# Fitting a minibinder to a strand edge and helix of TsaE

An exposed β-strand beside a helix poses a double chemical problem. The strand's backbone offers hydrogen bonds only to a partner in the correct register, while the surrounding side chains, a mix of oily, polar and charged groups, each need a suitable neighbour once water is displaced. Here that site belongs to TsaE, a tRNA threonylcarbamoyladenosine biosynthesis protein from a Pseudobdellovibrionaceae bacterium, and the partner is a 69-residue minibinder. All structures and outcomes below are model predictions, not experimental findings.

Target sequence: MNLIFSLELSKLQDLSQVVNLMKPFLKPRTLILLDGELGAGKTTLTRELLKSCGYDHATSPTYALHHHYDLTLDSENLNVEHLDLYRLENEDQIESSGFWDLFQSRPQSLILVEWADRVSIDQWPLDWKRYRIKITKNEIDRTYQFYNF

Starting design: GIRLTLSPEVEQLFNIAVDIMRANPGDDDQAEREYEAAKKASGLAEKWPDVNFPDMKALYPVALAEAAQ

The predicted pose of the binder on its target:
């Protein structure tokens, strides 16, 4: 796993800088894992990323497994699949949910996965571009570490 | 505050991109062509296929903001 950048921000409102650094990676056939403890800011970052692609919805249900978005970025269509694996407790539940079929049924999508540590890092499809954003929160700042793998 | 950290090889690519952007003010297409050529010449293209000119251009204002604080 190779670090591309690490960005430490003292305020949550500085998310525009993380989003701007991530925008070049929002491409078809791309997987981005969002990792962090509960309350670290994964869902907030996901919403800001979608907003940068033209999605202006104020909220999404937090307990839904999968959301699909037909968006536009830089005048190009971008299909986005957002998944939250929080409620899937083990790999058997993930398999039975049909999660893995998504990589065949949506081969040109951007796939964003929250709670991706439910899945061993070696299980992700190698013929997709693969990135991970790790969010660490402390009392005064957040650190965003972006990797390819 | 803002603190930006790059791995040594990504930092090398960033420094290359900054020099190229300075040499080609207002001409992003030329800068991108020169960056891709310099990246290939540096031997880093195989390890970092996903660290391209748009990524370096996005890093630049963040690096300036860090330097200004």
């Amino acid at each position: 796993m190779n670090l591309i950048f690490s960005l430490e921000l003292s305020k949550l409102q500085d998310l525009s800088q993380v989003v701007n650094l991530m925008k070049p990676f929002l491409k078809p056939r791309t997987l981005i894992l969002l990792d962090g403890e509960l309350g670290a800011g994964k869902t907030t970052l996901t919403r800001e990323l979608l907003k940068s692609c033209g999605y202006d919805h104020a909220t999404s249900p937090t307990y839904a497994l999968h959301h699909h978005y037909d968006l536009t970025l830089d005048s190009e269509n971008l299909n986005v699949e957002h998944l939250d694996l929080y409620r899937l407790e083990n790999e058997d539940q993930i398999e039975s949910s049909g999660f893995w079929d998504l990589f065949q049924s949506r081969p040109q999508s951007l796939i964003l996965v929250e709670w991706a540590d439910r899945v061993s890092i070696d299980q992700w499809p190698l013929d997709w571009k693969r990135y991970r954003i790790k969010i660490t929160k402390n009392e005064i700042d957040r650190t965003y570490q972006f990797y390819n793998f | 505050g803002i603190r930006l950290t790059l791995s040594p090889e990504v930092e090398q690519l960033f420094n290359i991109a900054v020099d190229i952007m300075r040499a080609n003010p207002g001409d992003d297409d030329q800068a991108e062509r020169e960056y891709e050529a310099a990246k290939k010449a540096s031997g880093l293209a195989e390890k970092w296929p996903d660290v391209n000119f748009p990524d370096m251009k996005a890093l630049y204002p963040v690096a300036l903001a860090e330097a200004a604080q």

In the starting model, the binder's first strand pairs with the backbone of target S6, E8 and S10. Its third helix lies against target L21 and F25, and the preceding loop reaches target K129 and Y131. Each round mutates the running best, initially the starting design. Target residues are always labelled as such; all others belong to the binder.

## 1. G1->M, L4->Y, D50->E

The G1->M, L4->Y, D50->E variant is predicted to bind the target far worse. Beforehand, G1 hydrogen-bonds to target S10, L4 rests on target L7, and loop residue D50 forms a salt bridge with target K129 and a hydrogen bond with target Y131. The variant cannot be placed reliably, so its contacts are unknown. All three side chains grow, but none can be blamed individually. The starting design stays.

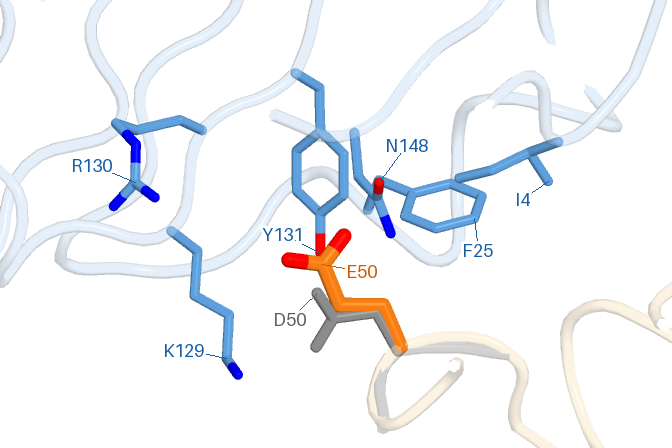
D50->E, with the variant laid onto the earlier pose, shows the old side chain in gray, the new in orange, and target I4, F25, K129, R130, Y131 and N148 in blue. Throughout, dashed lines are the polar contacts of just the one model drawn; some don't hold up in repeat predictions, and the text doesn't count them.

## 2. R3->Y, P54->N

With R3->Y and P54->N in place, the binder is expected to bind worse. Strand residue R3 originally pairs with target E8 through both backbone and charge, while P54 in the third helix grazes target P24. Tyrosine cannot supply that salt bridge, although without a trustworthy pose this remains only a possible cause. Neither mutation is kept.

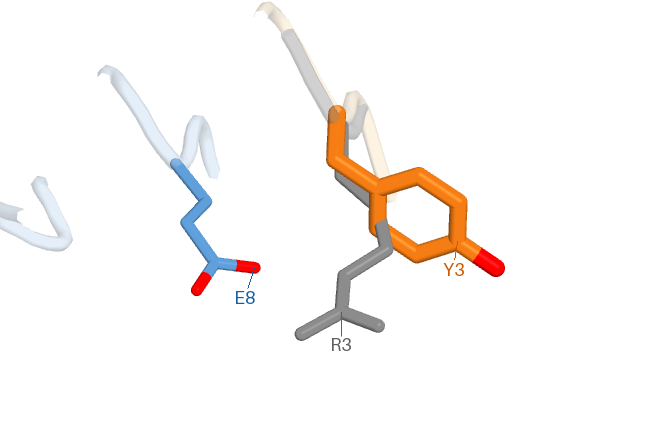
R3->Y is shown beside target E8.

## 3. R3->W, T5->I, D50->N

For R3->W, T5->I and D50->N together, the prediction is a large affinity loss. The mutations remove the charges that pair with target E8 and K129, and alter the strand residue whose backbone bonds to target S6. Losing both salt bridges may matter, but no dependable complex emerges to check this against. The set is discarded.

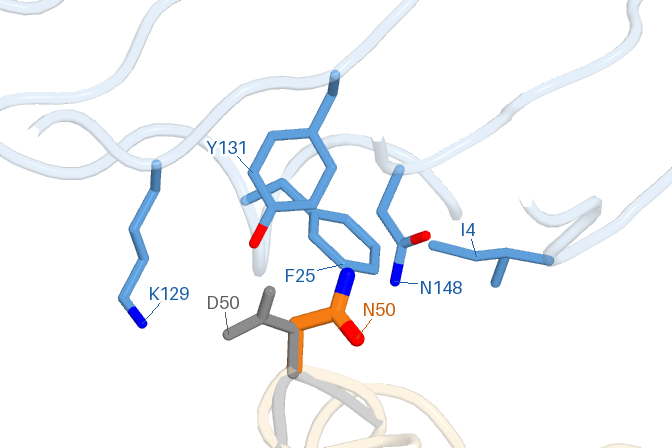
D50->N is overlaid on the earlier pose, near target I4, F25, K129, Y131 and N148.

## 4. R3->L, L4->H, V62->I

When R3->L, L4->H and V62->I are introduced, the modelled complex is much weaker, and its geometry is uncertain. Leucine gives up the charge facing target E8, histidine brings polarity to the position touching target L7, and isoleucine adds bulk where the third helix meets target L21. Any of these could contribute, and none is retained.

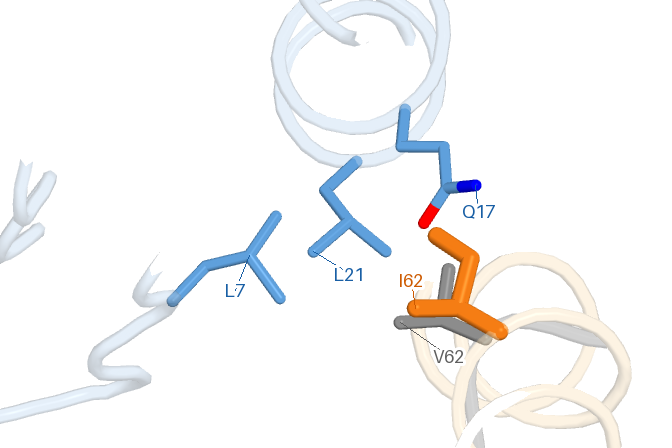
V62->I is superimposed on the earlier pose, with target L7, Q17 and L21.

## 5. V10->L, D50->E, L59->A

When V10->L, D50->E and L59->A enter the running best, predicted binding is greatly weakened. V10, in the first helix, only brushes target L3 and I4, whereas L59 sits against target L21. Alanine may strip away useful hydrophobic cover, and glutamate may overshoot the partners of D50, but the variant has no settled pose to confirm either idea. The running best is unchanged.

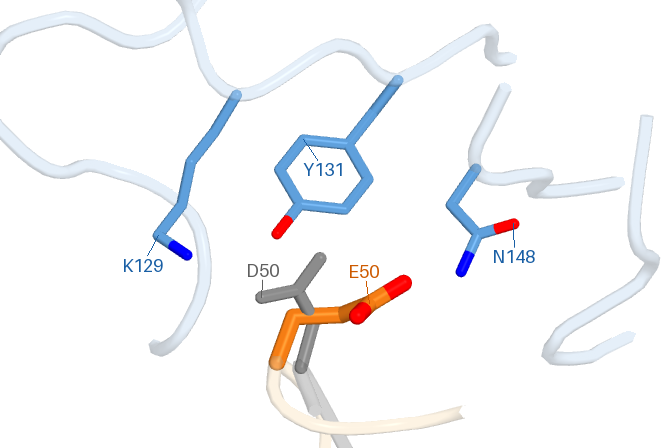
D50->E is laid onto the earlier pose beside target K129, Y131 and N148.

## 6. T5->N

The T5->N variant is computed to bind far worse. T5 makes a backbone hydrogen bond with target S6, which asparagine could in principle preserve, yet the variant finds no reliable placement. The loss belongs to this one mutation, but the contacts do not explain it. Threonine stays.

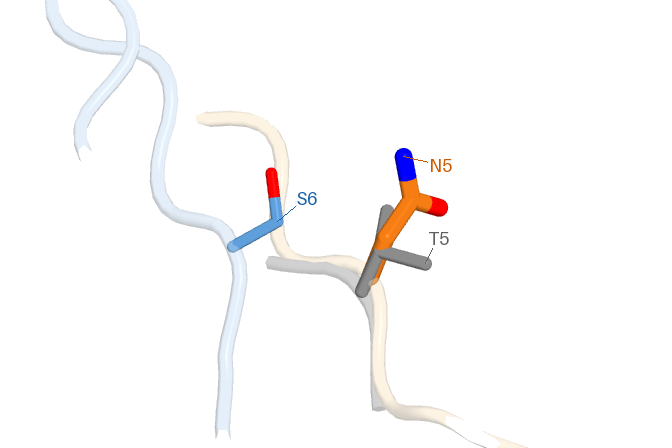
T5->N appears next to target S6.

## 7. N52->S, Y60->R, P61->K

With N52->S, Y60->R and P61->K in place, the binder is expected to bind better. Neither loop position 52 nor helix positions 60 and 61 touch the target consistently, before or after. Replacing a proline within the third helix may steady it by restoring a backbone hydrogen bond, though that effect is not isolated. The gain comes even as D50 loses its salt bridge to target K129, suggesting that this pair is dispensable. The variant becomes the running best.

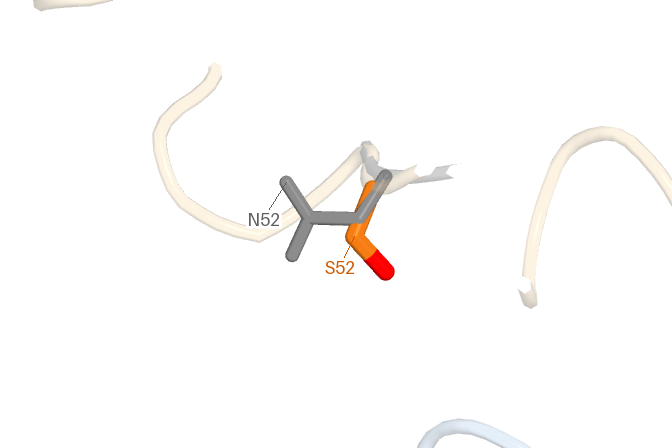
N52->S is shown with no target residue near enough to draw.

## 8. E36->I, A65->K

For E36->I with A65->K, the prediction is an affinity gain. In the third helix, A65 scarcely reaches target Q17, while the longer lysine lies against it. Lysine plausibly suits this polar spot because its methylene groups can pack while its charge stays hydrated. Position 36, in the second helix, has no lasting target contact in either form, but could help indirectly. Both mutations are carried forward.

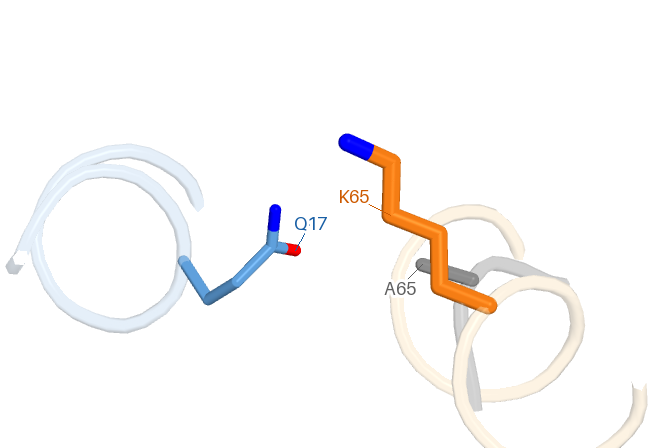
A65->K is shown with target Q17.

## 9. L4->T, D55->E, V62->I

When L4->T, D55->E and V62->I are introduced, the complex is predicted to be far weaker. Threonine loses the contact with target L7, E55 touches target P24 as well as F25, and I62 meets target N20 instead of L21. Elsewhere, G1 releases target S10 and L6 leaves target F5, while S7 and V10 engage target I4 and A58 reaches target P24.

The binder appears to shift, perhaps because the smaller, more polar residue at position 4 no longer anchors the strand. The mutations are dropped.

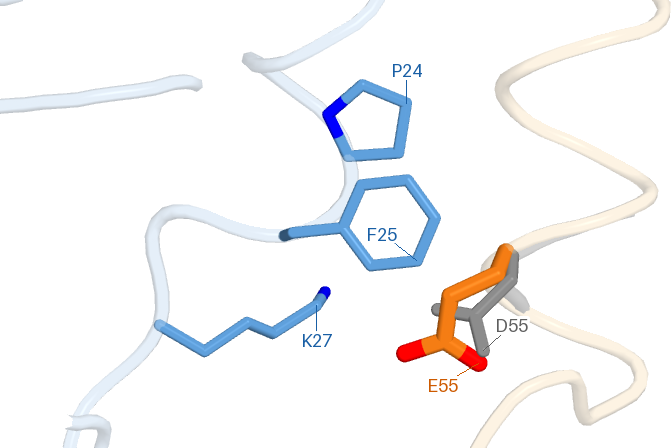
D55->E is shown with the old binder laid onto the new pose, near target P24, F25 and K27.

## 10. D55->L

When D55->L is introduced into the running best, predicted binding is greatly improved. Both side chains sit in the third helix against target F25, but their chemistry differs. Aspartate is costly to dehydrate beside a phenyl ring, whereas leucine, of similar shape, offers it a nonpolar surface. That better match probably explains the gain.

P54 also settles onto target P24, and I2 moves from target Q17 to D14. This variant is the new running best.

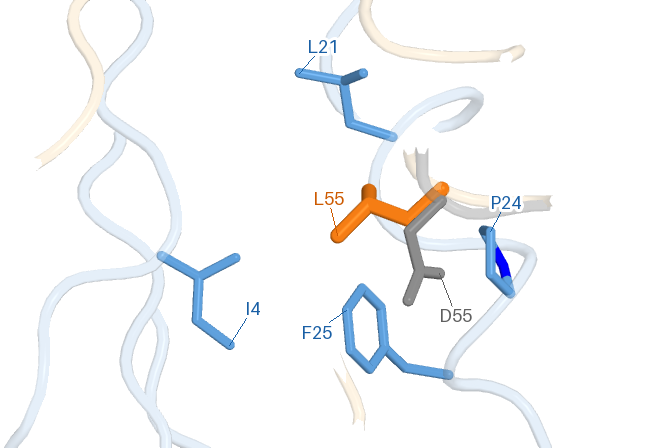
D55->L is shown among target I4, L21, P24 and F25.

## 11. R3->F, L6->F, D50->Y

The R3->F, L6->F, D50->Y variant is predicted to bind worse. F3 keeps the backbone bond to target E8 but replaces the salt bridge with simple packing, and F6 touches target F5 as leucine does. D50, which in the running best hydrogen-bonds to target Y131 and N148, gives way to a tyrosine that merely leans on target K129 and Y131.

L59 gains target F5, while I2 and K65 lose target D14 and Q17, respectively. Aromatic bulk seems a poor exchange for the polar interactions, and the set is rejected.

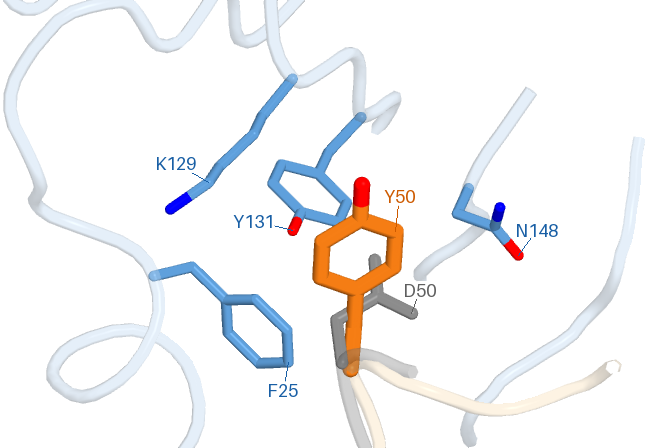
D50->Y is drawn with target F25, K129, Y131 and N148.

## 12. G1->M

With G1->M in place, the binder is expected to bind about the same. The backbone hydrogen bonds to target S10 survive, methionine adds contact with target E8 and S10, and I2 picks up target L7. A flexible terminal side chain lying on polar residues probably earns little. The running best keeps glycine.

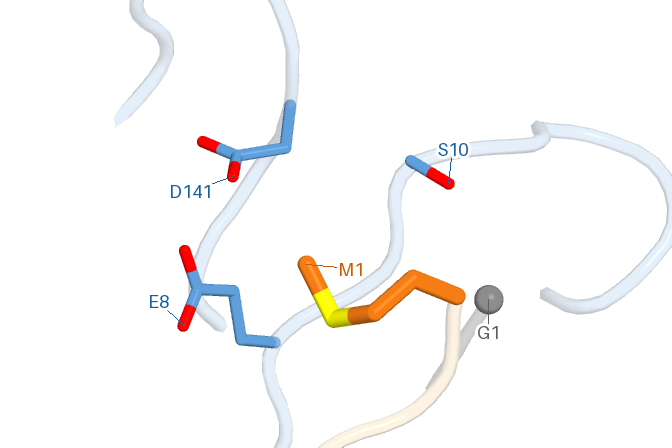
G1->M is shown alongside target E8, S10 and D141.

## 13. P54->G, L55->M

For P54->G with L55->M, the prediction is an affinity loss. Glycine retains only a trace of proline's contact with target P24, while methionine reaches target I4 and P24 in addition to F25. Touching more residues need not help: both replacements are more flexible and may cost more to hold in place. Their effects cannot be separated, and neither is kept.

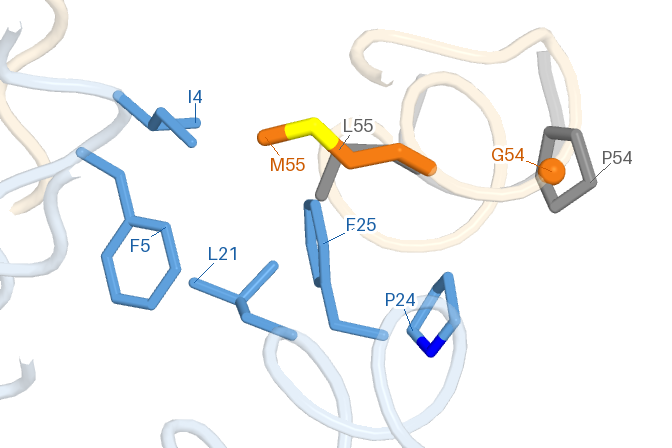
L55->M and P54->G are shown with target I4, F5, L21, P24 and F25.

## 14. T5->D

When T5->D is introduced, the modelled complex is about as tight as before. The backbone bond to target S6 persists, and I2 gains contact with target L7. Threonine is therefore not essential in this design. Why the similarly shaped asparagine fares so poorly in round 6 is unclear, although it is tested there in a different background. The running best stands.

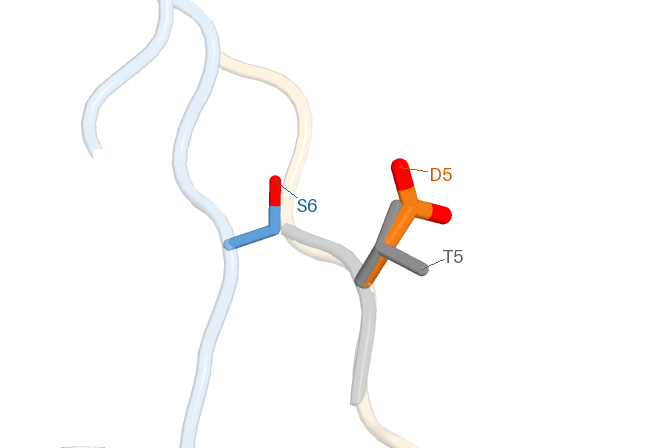
T5->D is drawn beside target S6.

## 15. L4->F, D50->N

When L4->F and D50->N enter the running best, computed binding is weakened. Although hydrophobic, phenylalanine only skims target S6 and L7, where leucine packs against the latter. N50 stays against target Y131 but loses the hydrogen bonds to it and to target N148. R3 also loses its salt bridge with target E8, and I2 trades target D14 for L7 and Q17.

Shape may matter at position 4, and the carboxylate may matter at position 50. Both mutations are set aside.

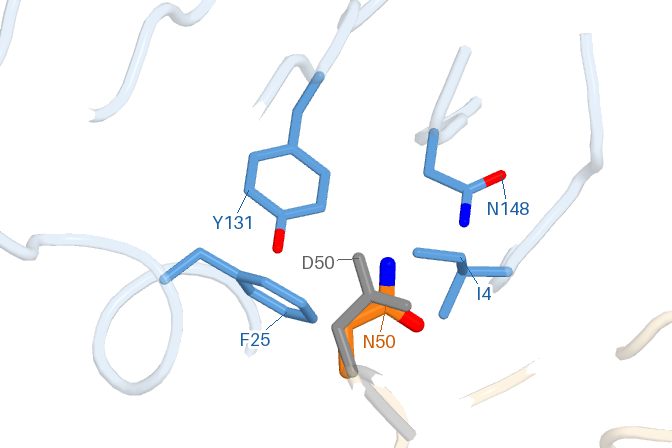
D50->N is shown near target I4, F25, Y131 and N148.

## 16. L4->N, K65->Q

The L4->N, K65->Q variant is predicted to bind far worse. Q65 turns the packing contact with target Q17 into a hydrogen bond, but N4 no longer holds target L7. G1 lets go of target S10 and I2 of target L9, despite added contacts from I2 to target L7 and from T5 to target S6.

As in round 9, a polar residue at position 4 accompanies a loosened strand tip, pointing to the missing leucine as the likelier cause. Neither mutation is adopted.

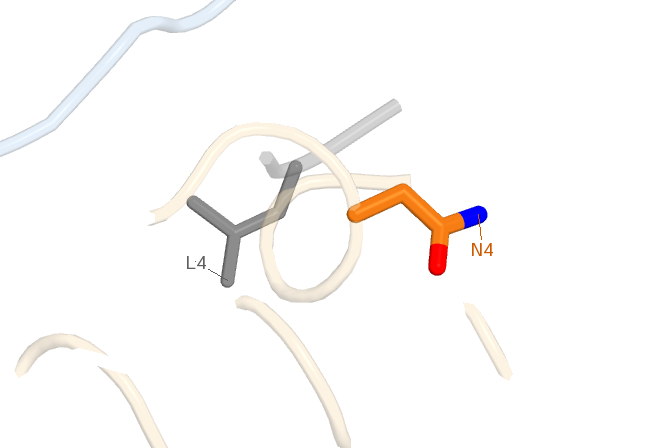
L4->N is shown with the old binder laid onto the new pose and no target residue close enough to draw.

## 17. D50->I, P54->Y, L55->R

With D50->I, P54->Y and L55->R in place, the binder is expected to bind much worse. Isoleucine's side chain cannot hydrogen-bond to target Y131 or N148, tyrosine is far bulkier than the proline on target P24, and arginine returns a charge to the position facing target F25. Each is a plausible mismatch, but there is no credible pose to inspect. The running best is retained.

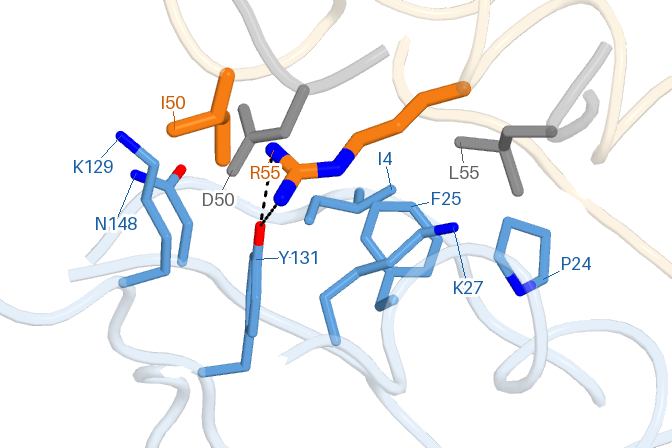
D50->I and L55->R appear with target I4, P24, F25, K27, K129, Y131 and N148.

## 18. R3->K, A58->S, V62->T

For R3->K, A58->S and V62->T, predicted affinity is roughly unchanged. K3 keeps the backbone bond to target E8 without the salt bridge. S58 still rests on target L21 and adds a hydrogen bond to the backbone of target N20. T62 only grazes target L7, Q17 and L21, where valine sits against both leucines, and I2 moves from target D14 to Q17. The new bond may offset the losses, or each change may be minor. The variant is not carried forward.

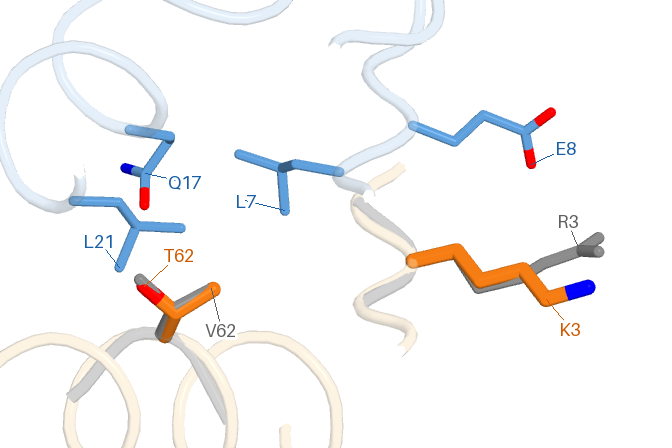
R3->K and V62->T are shown with target L7, E8, Q17 and L21.

## The resulting design

The overall best is the round 10 design, predicted to bind far better than the start. It carries E36->I, N52->S, D55->L, Y60->R, P61->K and A65->K.

Final design: GIRLTLSPEVEQLFNIAVDIMRANPGDDDQAEREYIAAKKASGLAEKWPDVSFPLMKALRKVALKEAAQ

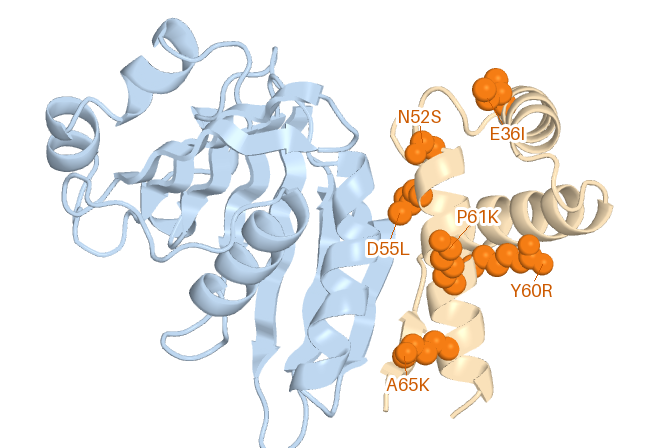
The whole final complex shows the target in pale blue and the binder in pale orange, with side chains that differ from the start as orange spheres.

## What this target wants

The predictions favor a binder strand whose positions 1, 3 and 5 pair with the backbone of target S10, E8 and S6, with leucine at position 4 against target L7. Every variant replacing that leucine fares worse, though always alongside other mutations. Position 3 appears to suit a positive side chain near target E8, even without a persistent salt bridge.

In the third helix, the clearest preference is leucine over aspartate at position 55, facing target F25. Around it, the models favor proline at 54 on target P24, small or aliphatic residues at 58, 59 and 62 over target L21, and possibly lysine at 65 beside target Q17. In the loop, they favor aspartate at 50, hydrogen-bonded to target Y131 and N148. Positions away from the interface can help too.

The predictions argue against charge at position 55 and, less directly, against polar or aromatic residues at position 4 and exchanging the polar interactions at 3 and 50 for hydrophobic bulk.